# A nanobody interface on a TIGR01244 family protein

An arginine projecting from a helix marked the modelled nanobody site on the target, a TIGR01244 family protein from Alphaproteobacteria. All structures were computer models, and every effect on binding was predicted from them rather than measured.

Target sequence: MADIRQVSERFWVAPQIQLQDFPQLATQGFQHIINNRPDGESPDQPTSAASAAAAQAAGMTYLHAPFVGHPTADAVRAVLNASGKTLAYCRSGTRSVTAWAMSEASQGEEAQFIVEAASDAGYNLASMSNLLKQLGAK

Starting nanobody: QVQLVQSGGGLVQAGGSLRLSCAASVRMSSIIIIGWYRQAPGKQRELVADIFKGGLTMYADSGKGRFTISRDNAKNTVYLQMNRLKPEDTAVYYCHALVKLGTKFDAWGQGTQVTVSS

A model of the two together, with the target as the first chain:
Amino acid sequence: MADIRQVSERFWVAPQIQLQDFPQLATQGFQHIINNRPDGESPDQPTSAASAAAAQAAGMTYLHAPFVGHPTADAVRAVLNASGKTLAYCRSGTRSVTAWAMSEASQGEEAQFIVEAASDAGYNLASMSNLLKQLGAK
Amino acid sequence: QVQLVQSGGGLVQAGGSLRLSCAASVRMSSIIIIGWYRQAPGKQRELVADIFKGGLTMYADSGKGRFTISRDNAKNTVYLQMNRLKPEDTAVYYCHALVKLGTKFDAWGQGTQVTVSS
Repeated sequence: MADIRQVSERFWVAPQIQLQDFPQLATQGFQHIINNRPDGESPDQPTSAASAAAAQAAGMTYLHAPFVGHPTADAVRAVLNASGKTLAYCRSGTRSVTAWAMSEASQGEEAQFIVEAASDAGYNLASMSNLLKQLGAK
Repeated sequence: QVQLVQSGGGLVQAGGSLRLSCAASVRMSSIIIIGWYRQAPGKQRELVADIFKGGLTMYADSGKGRFTISRDNAKNTVYLQMNRLKPEDTAVYYCHALVKLGTKFDAWGQGTQVTVSS
């Protein structure tokens, strides 16, 4: 099981999820899966199609919102639109936590609280404070 | 119900300019993100430009350096200035917003045709 990390009441991030782990995520109450990793980044990486099938077979929704570098508006919108207990993942979780941070910022959350929540989950977003304010964070 | 009323667009020669407008029926402070997507015949819809509530703008590579997104909060309107237009910019352009009024929901404009002739 990948090391899932909570960043808010209903949102977790993780490194790459393996196909065999999706049933256990469902038993933990996850309702929505967001994959922020483009296909083909690693030769042993599950495809988005296989991951979608595994998540859906376990009763969860699945959305592929891939990006490299900065999150796209579509990736931020995927986080904003998720309702219920949600897990987002990429290679290390960093892209997923960054999209989450931008979603929180755009909703007016405090930049300091966003950075602290990410740090508590093991992700350093301190350099993003100015960008978060430009998105709408306090 | 949020309405996005689009205007602008039309036929223009290559190298020309057009300005698209998108007027929202709600204040910009209720909009998390607003911008434009486009869809050319036979192609998937693609992001063109977005502006976030705090003012940050993001651009797709296809229009970077030629397109500018801006907003007028007093008029609840977002603009896309498109300069040095190319035939490849021919598409239907859609205004899209993610709105928060208690709950979050998407709003789409009806689309406007932009045609760039060579």

Residues were numbered sequentially along each chain, not by an antibody scheme. The arginine, target Arg77, formed a salt bridge with binder Asp50, hydrogen-bonded to binder His96, and lay against binder Ile33 and Tyr37. Nearby, target Val76, Leu80 and Leu135 offered nonpolar surface to the nanobody's loops, CDR1, CDR2 and CDR3. Each mutant was made from the running best, initially the starting design, and compared with it.

## CDR1 and the CDR2 turn

Ile34Phe was predicted to bind worse. The CDR1 isoleucine had only grazed target Arg77, and the mutant could not be placed reliably on the target. So faint an original contact did not explain the loss.

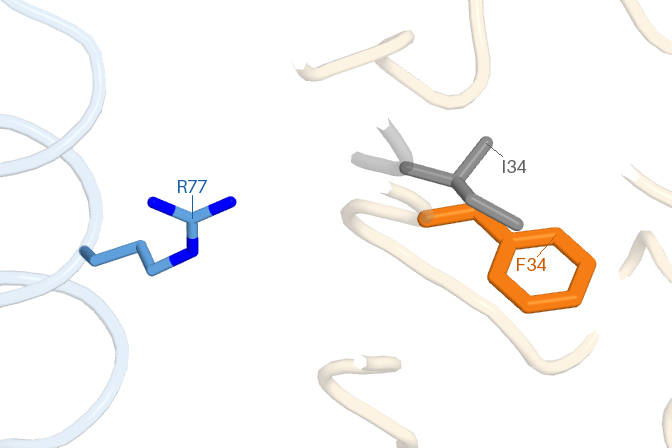
Binder swap Ile34Phe beside target Arg77, with the old side chain in gray, the new one in orange and the target residue in blue. Each close-up shows one of several predicted models, with close polar atoms joined by dashes; the discussion ignores those that don't recur across predictions.

Phe52Asp+Gly54Asn+Lys100Asn scored below the running best. In CDR2, Phe52 had rested against target Val76 and Leu135, and Gly54 had shared a backbone hydrogen bond with that leucine. Lys100 in CDR3 had just reached target Gln107. No dependable pose emerged. Placing a carboxylate against nonpolar side chains was a plausible cost, although the swaps were not separated.

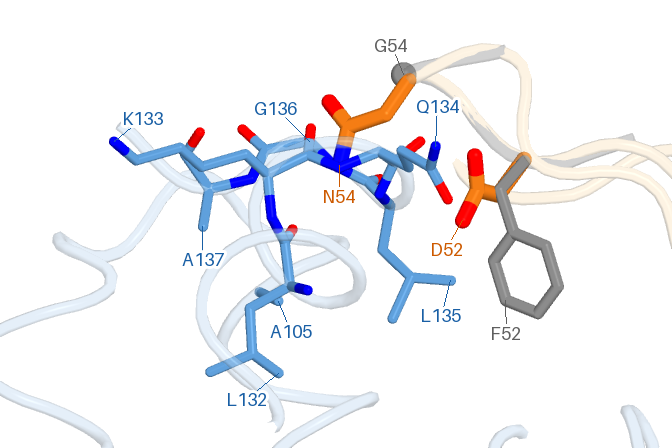
Phe52Asp and Gly54Asn, overlaid on the earlier pose, with target Ala105 and Leu132 through Ala137.

Gly54Arg was predicted to destabilize the complex. The glycine had brought the CDR2 backbone within hydrogen-bonding distance of target Leu135. A long, charged side chain may have hindered that approach, but the arginine's contacts remained uncertain.

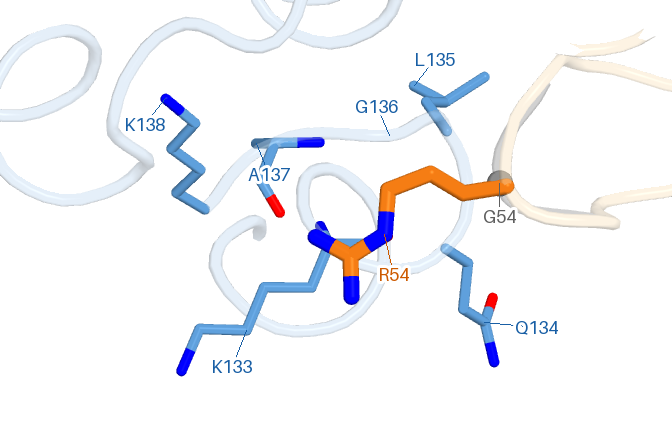
Gly54Arg, overlaid on the earlier pose, beside target Lys133 through Lys138.

The calculation disfavored Phe52Trp. Tryptophan kept the aromatic character of the ring that had met target Val76 and Leu135, yet gave no trustworthy pose. Its larger indole may have fitted that patch poorly.

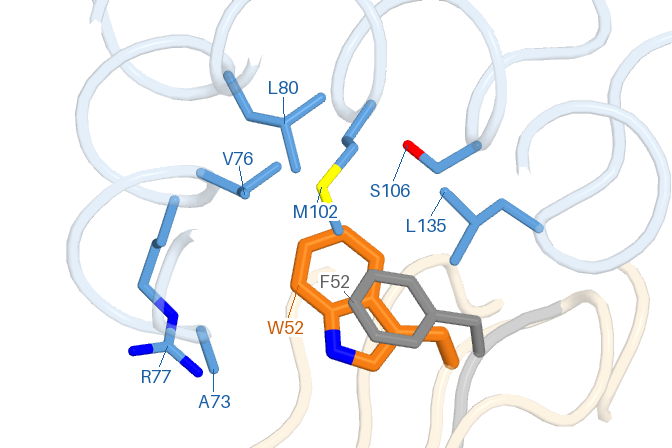
Phe52Trp among target Val76, Arg77, Leu80, Met102, Ser106 and Leu135.

## The edge of CDR3

Asp106Ser was predicted to bind better. The CDR3 aspartate had brushed target Asn81, and the serine made no lasting contact. Elsewhere, binder Ile32, Phe52 and Met58 gained contacts with target Gln107, Ser106 and Ala73, respectively. Binder Tyr37 lost its hydrogen bond and packing with target Asp74, and binder His96 lost its packing against target Arg77. The benefit therefore appeared indirect, perhaps a small shift in how the nanobody sat. This mutant became the running best.

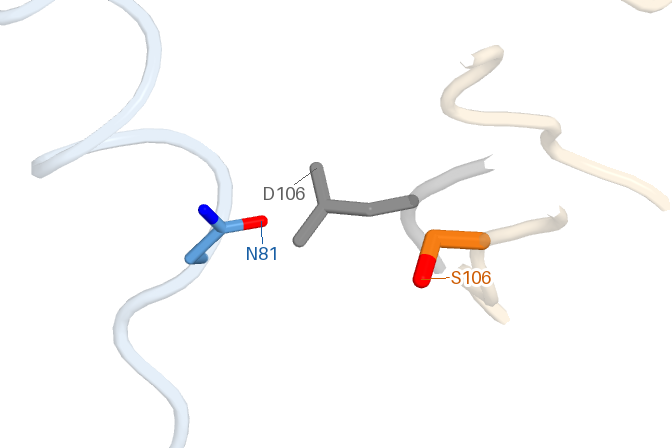
Binder swap Asp106Ser near target Asn81.

## CDR2 and the surrounding contacts

Phe52Leu+Leu98Thr+Lys100Arg scored far below the new running best. Binder Phe52 had touched target Val76, Ser106 and Leu135, while in CDR3 Leu98 had leaned on target Leu80 and Lys100 had skimmed target Gln107. The mutant's placement was unreliable. Removing the ring while making position 98 more polar may have cost too much nonpolar contact.

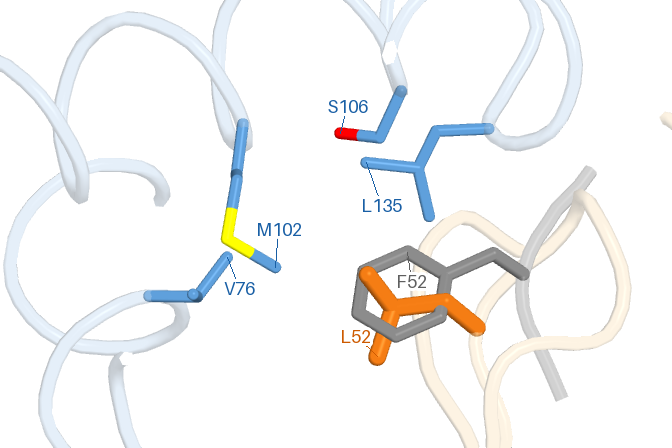
Phe52Leu with target Val76, Met102, Ser106 and Leu135.

For Ile33Gly+Phe52Glu+Lys104Leu, the predicted effect was strongly negative. The swaps removed a CDR1 side chain that had lain against target Arg77, put a charge in place of the CDR2 ring, and deleted the CDR3 amine that had hydrogen-bonded to the backbone of target Leu80. No credible pose resulted, and the loss could not be assigned to one swap.

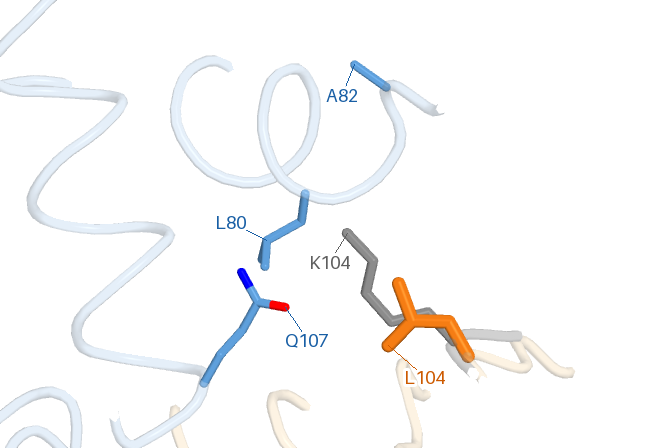
Lys104Leu, overlaid on the earlier pose, near target Leu80, Ala82 and Gln107.

Gly54Ser was disfavored by the calculation. In place of glycine's backbone bond to target Leu135, the serine rested against that leucine and hydrogen-bonded to the backbone of target Gln134. Binder Tyr37 and His96 gained hydrogen bonds to target Asp74 and Arg77, respectively, but binder Leu56 lost its backbone bond to target Gln134. The weakened backbone pairing may have outweighed the gains, and the running best kept its glycine.

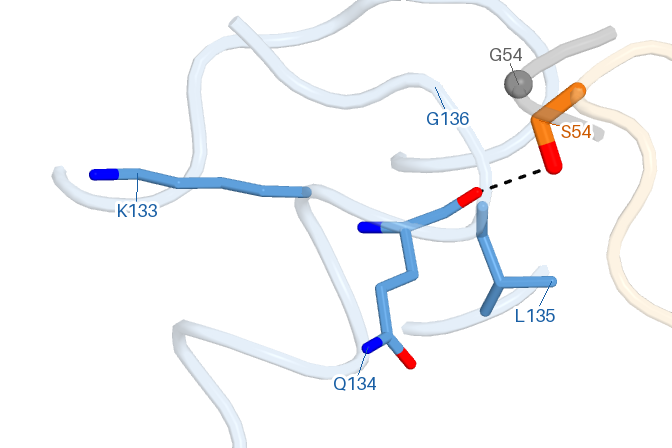
Gly54Ser beside target Lys133, Gln134, Leu135 and Gly136.

Ile32Val+Gly54Ile+Gly55Asn was predicted to bind far worse. Ile32 in CDR1 had contacted target Leu80, Ser106 and Gln107. Binder Gly54 had bonded to the backbone of target Leu135, and binder Gly55 had lightly touched target Gln134. The new contacts could not be established. Shortening the isoleucine may have loosened its fit, and replacing both glycines may have strained the CDR2 turn.

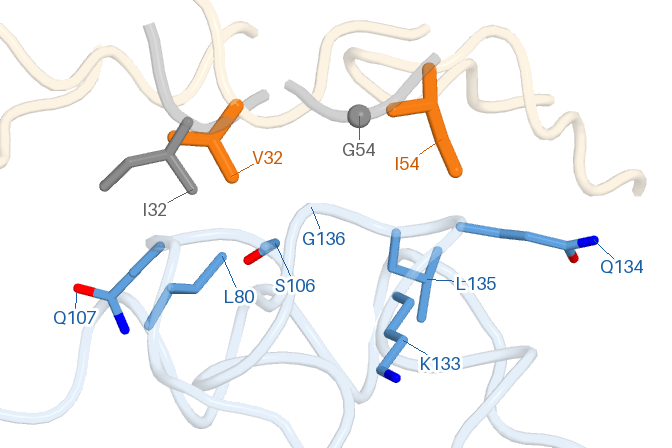
Ile32Val and Gly54Ile with target Leu80, Ser106, Gln107 and Lys133 through Gly136.

The calculation strongly disfavored Phe52Met+Met58Tyr+Lys104Leu. A flexible chain replaced the ring beside target Val76 and Leu135, and a bulky ring replaced the CDR2 methionine against target Ala73. Leucine could not reproduce the lysine's hydrogen bond to target Leu80. Any of these might have contributed, and the modelled complex was too uncertain to distinguish them.

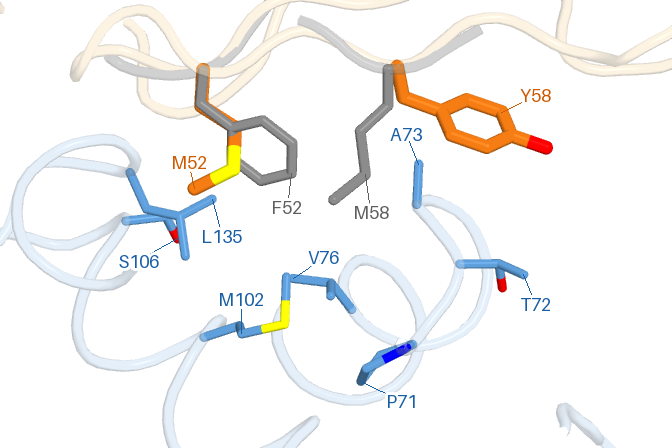
Phe52Met and Met58Tyr, overlaid on the earlier pose, with target Ala73, Val76, Met102 and Leu135.

Met58Asn was predicted to destabilize the complex greatly. The methionine had lain against target Ala73, whose methyl side chain offers nothing to an amide's hydrogen-bonding groups. Although the mutant lacked a reliable pose, this single swap suggested that the position needed reach, nonpolar character or both.

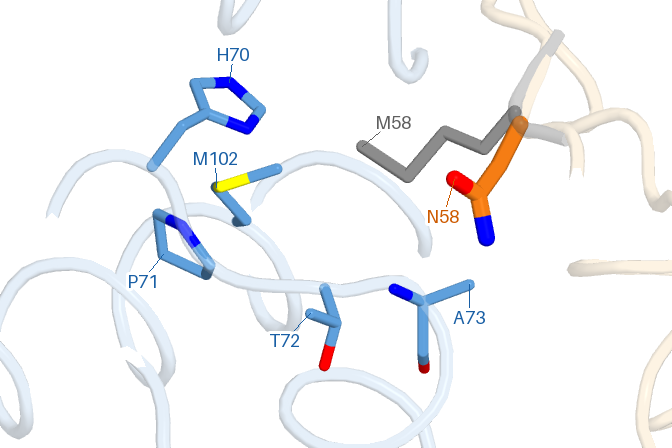
Met58Asn, overlaid on the earlier pose, near target His70 through Ala73 and Met102.

Phe52Tyr+Leu98Phe+Lys104Tyr scored far below the running best. It added a hydroxyl to the ring facing target Val76 and Leu135, and placed aromatic rings at CDR3 positions that had contacted target Leu80. Crowding was a possible cause, but no well-defined pose was available to support it.

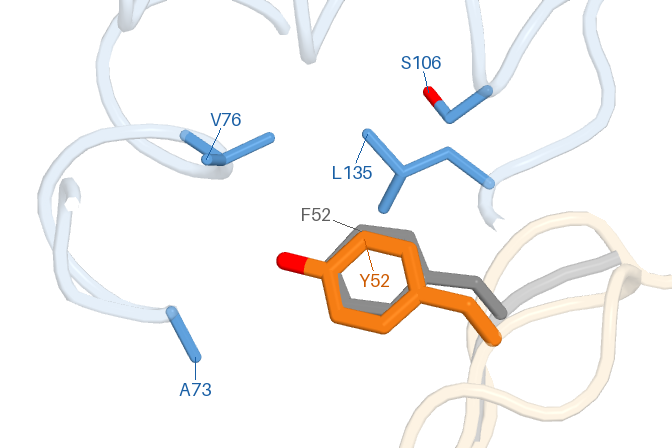
Phe52Tyr with target Ala73, Val76, Ser106 and Leu135.

Phe52Gly had a large negative predicted effect. It deleted the side chain that had spanned target Val76, Ser106 and Leu135, and left the nanobody's placement uncertain. The result implied that the ring supplied important packing, though added loop flexibility could also have mattered.

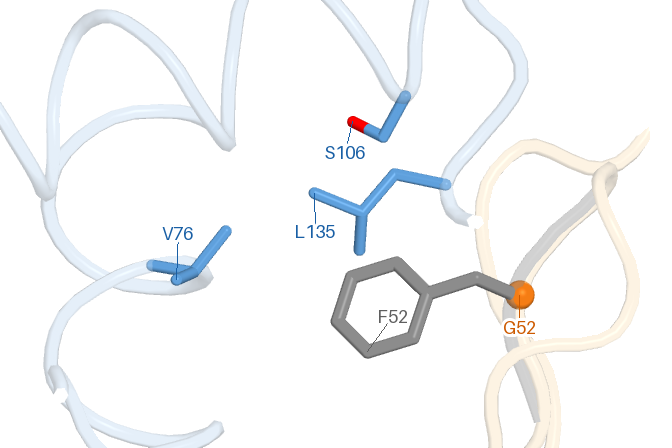
Phe52Gly, overlaid on the earlier pose, with target Val76, Ser106 and Leu135.

Phe52Trp, now in the Asp106Ser background, was predicted to bind far worse. Again, no convincing arrangement replaced the phenylalanine's contacts around target Val76 and Leu135. Taken with the glycine result, this suggested a space suited to a phenyl ring, with little tolerance for emptying or overfilling it.

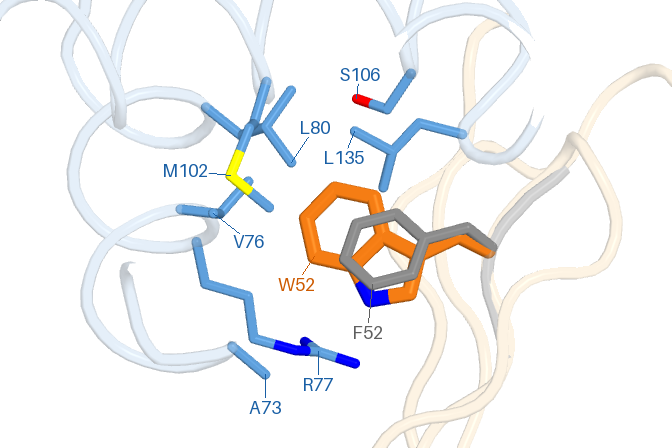
Phe52Trp, overlaid on the earlier pose, among target Val76, Leu80, Met102, Ser106 and Leu135.

Ile32Glu+Asp50Glu+Gly55Asp was strongly disfavored by the calculation. It put a charge where the isoleucine had met target Leu80, lengthened the salt-bridge partner of target Arg77, and added an acid to the turn near target Gln134. The pose was unresolved. A buried charge or a distorted salt bridge could have been responsible, but neither was tested alone.

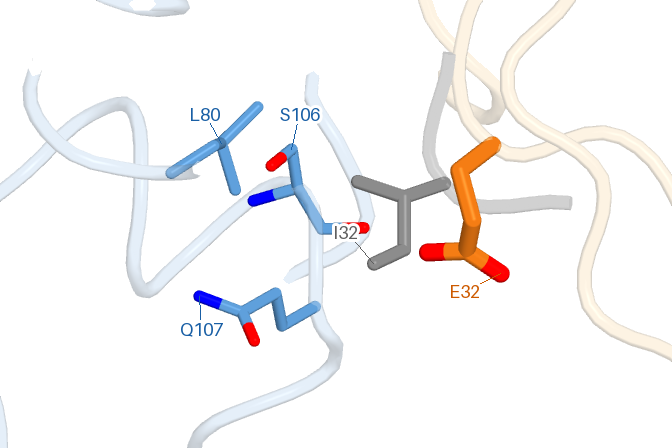
Ile32Glu beside target Leu80, Ser106 and Gln107.

## CDR3 and the neighboring loops

Leu98Val was predicted to stabilize the complex. The leucine had pressed against target Leu80, whereas the shorter valine only brushed target Arg77, Leu80 and Asn81. Binder Tyr37 regained its hydrogen bond to target Asp74. A smaller but still nonpolar side chain may have let the target helix settle more comfortably. The swap joined Asp106Ser in the running best.

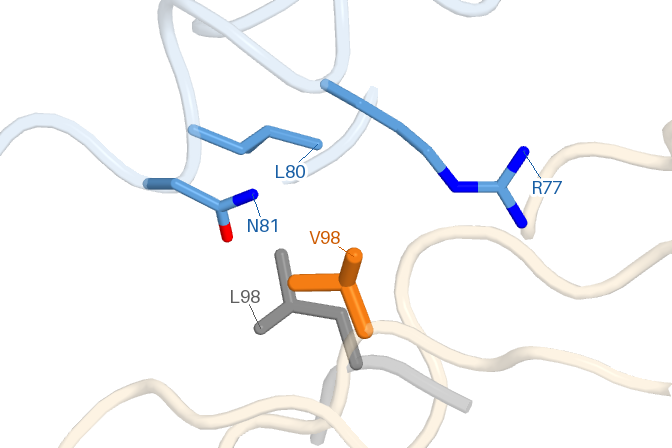
Leu98Val with target Arg77, Leu80 and Asn81.

Gly102Arg left predicted binding essentially unchanged. Neither residue at this CDR3 position kept a contact with the target, consistent with a site outside the interface. The running best stayed as it was.

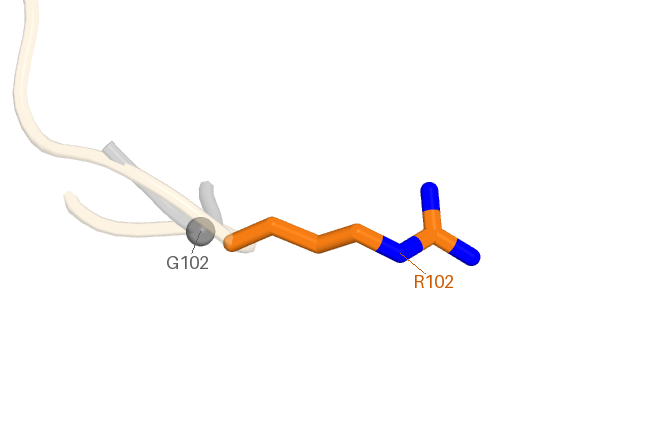
Gly102Arg, with no target residue close enough to be drawn.

Ile33Gly+Gly54Ser+Gly102Arg scored far above the running best. Binder Ile33 had lain against target Arg77, while the glycine only grazed target Arg77 and Leu80. Binder Gly54 had bonded to the backbone of target Leu135. The serine hydrogen-bonded to the backbones of target Ser106 and Leu135, paired its own backbone with that of target Ser106, and nestled against target Ser106 and Gly136. Binder Arg102 still made no lasting contact.

Elsewhere, binder Phe52 gained contact with target Leu80, and binder Met58 reached target Val76 and Met102. Binder Ile32 and Asp50 lost packing against target Ser106 and Ala73, respectively, and binder Tyr37 lost its bond to target Asp74. Gly54Ser alone had been disfavored in an earlier background and Gly102Arg alone had been neutral. Trimming position 33 may therefore have let CDR2 reseat where the serine was useful, but Ile33Gly was never tested alone. All three swaps were carried forward.

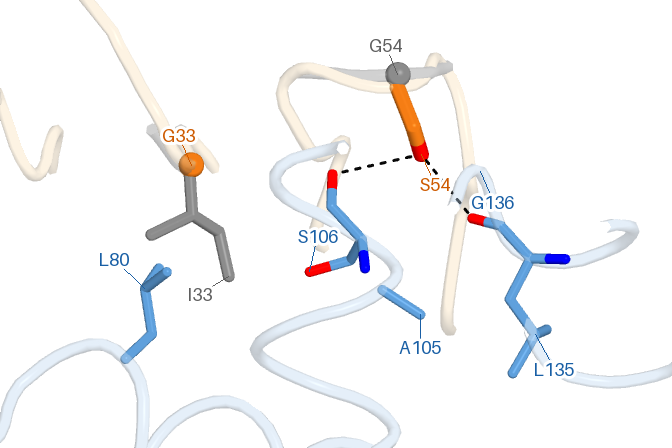
Gly54Ser and Ile33Gly, with the old binder overlaid on the new pose, near target Leu80, Ala105, Ser106, Leu135 and Gly136.

## The whole interface

The best design overall carried Ile33Gly+Gly54Ser+Leu98Val+Gly102Arg+Asp106Ser. It was predicted to bind far better than the starting nanobody, and its interface was modelled with confidence.

Final nanobody: QVQLVQSGGGLVQAGGSLRLSCAASVRMSSIIGIGWYRQAPGKQRELVADIFKSGLTMYADSGKGRFTISRDNAKNTVYLQMNRLKPEDTAVYYCHAVVKLRTKFSAWGQGTQVTVSS

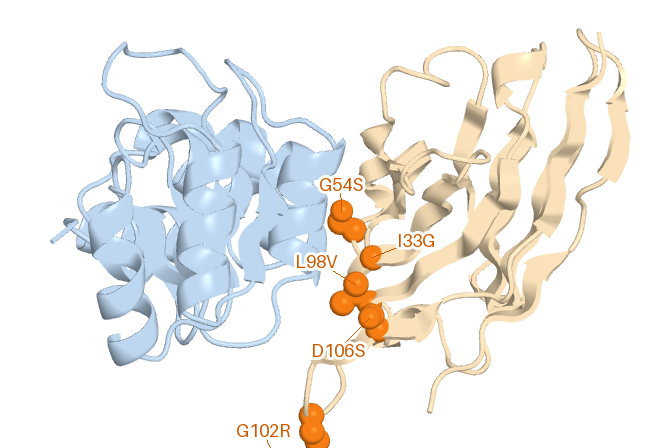
The whole final complex, with the target in pale blue, the binder in pale orange and the side chains that differ from the start as orange spheres.

The predictions favored a binder that met target Arg77 with a carboxylate at Asp50 and hydrogen bonds from His96, flanked by framework Tyr37 and Leu47. Against the target's nonpolar surface, they favored a phenyl ring at binder position 52 and a long, nonpolar methionine at 58. Binder Ile32 and the compact Val98 covered target Leu80, binder Leu56 covered target Leu135, and binder Lys104 bonded to the backbone of target Leu80 and Ala82.

On the binder, serine was preferred to aspartate at 106, while serine at 54 was favored only alongside Gly33, Val98 and Arg102. Single swaps argued against glycine or tryptophan at 52, asparagine at 58, arginine at 54 and phenylalanine at 34. Every mutant that replaced Phe52, alone or in combination, was predicted to bind worse.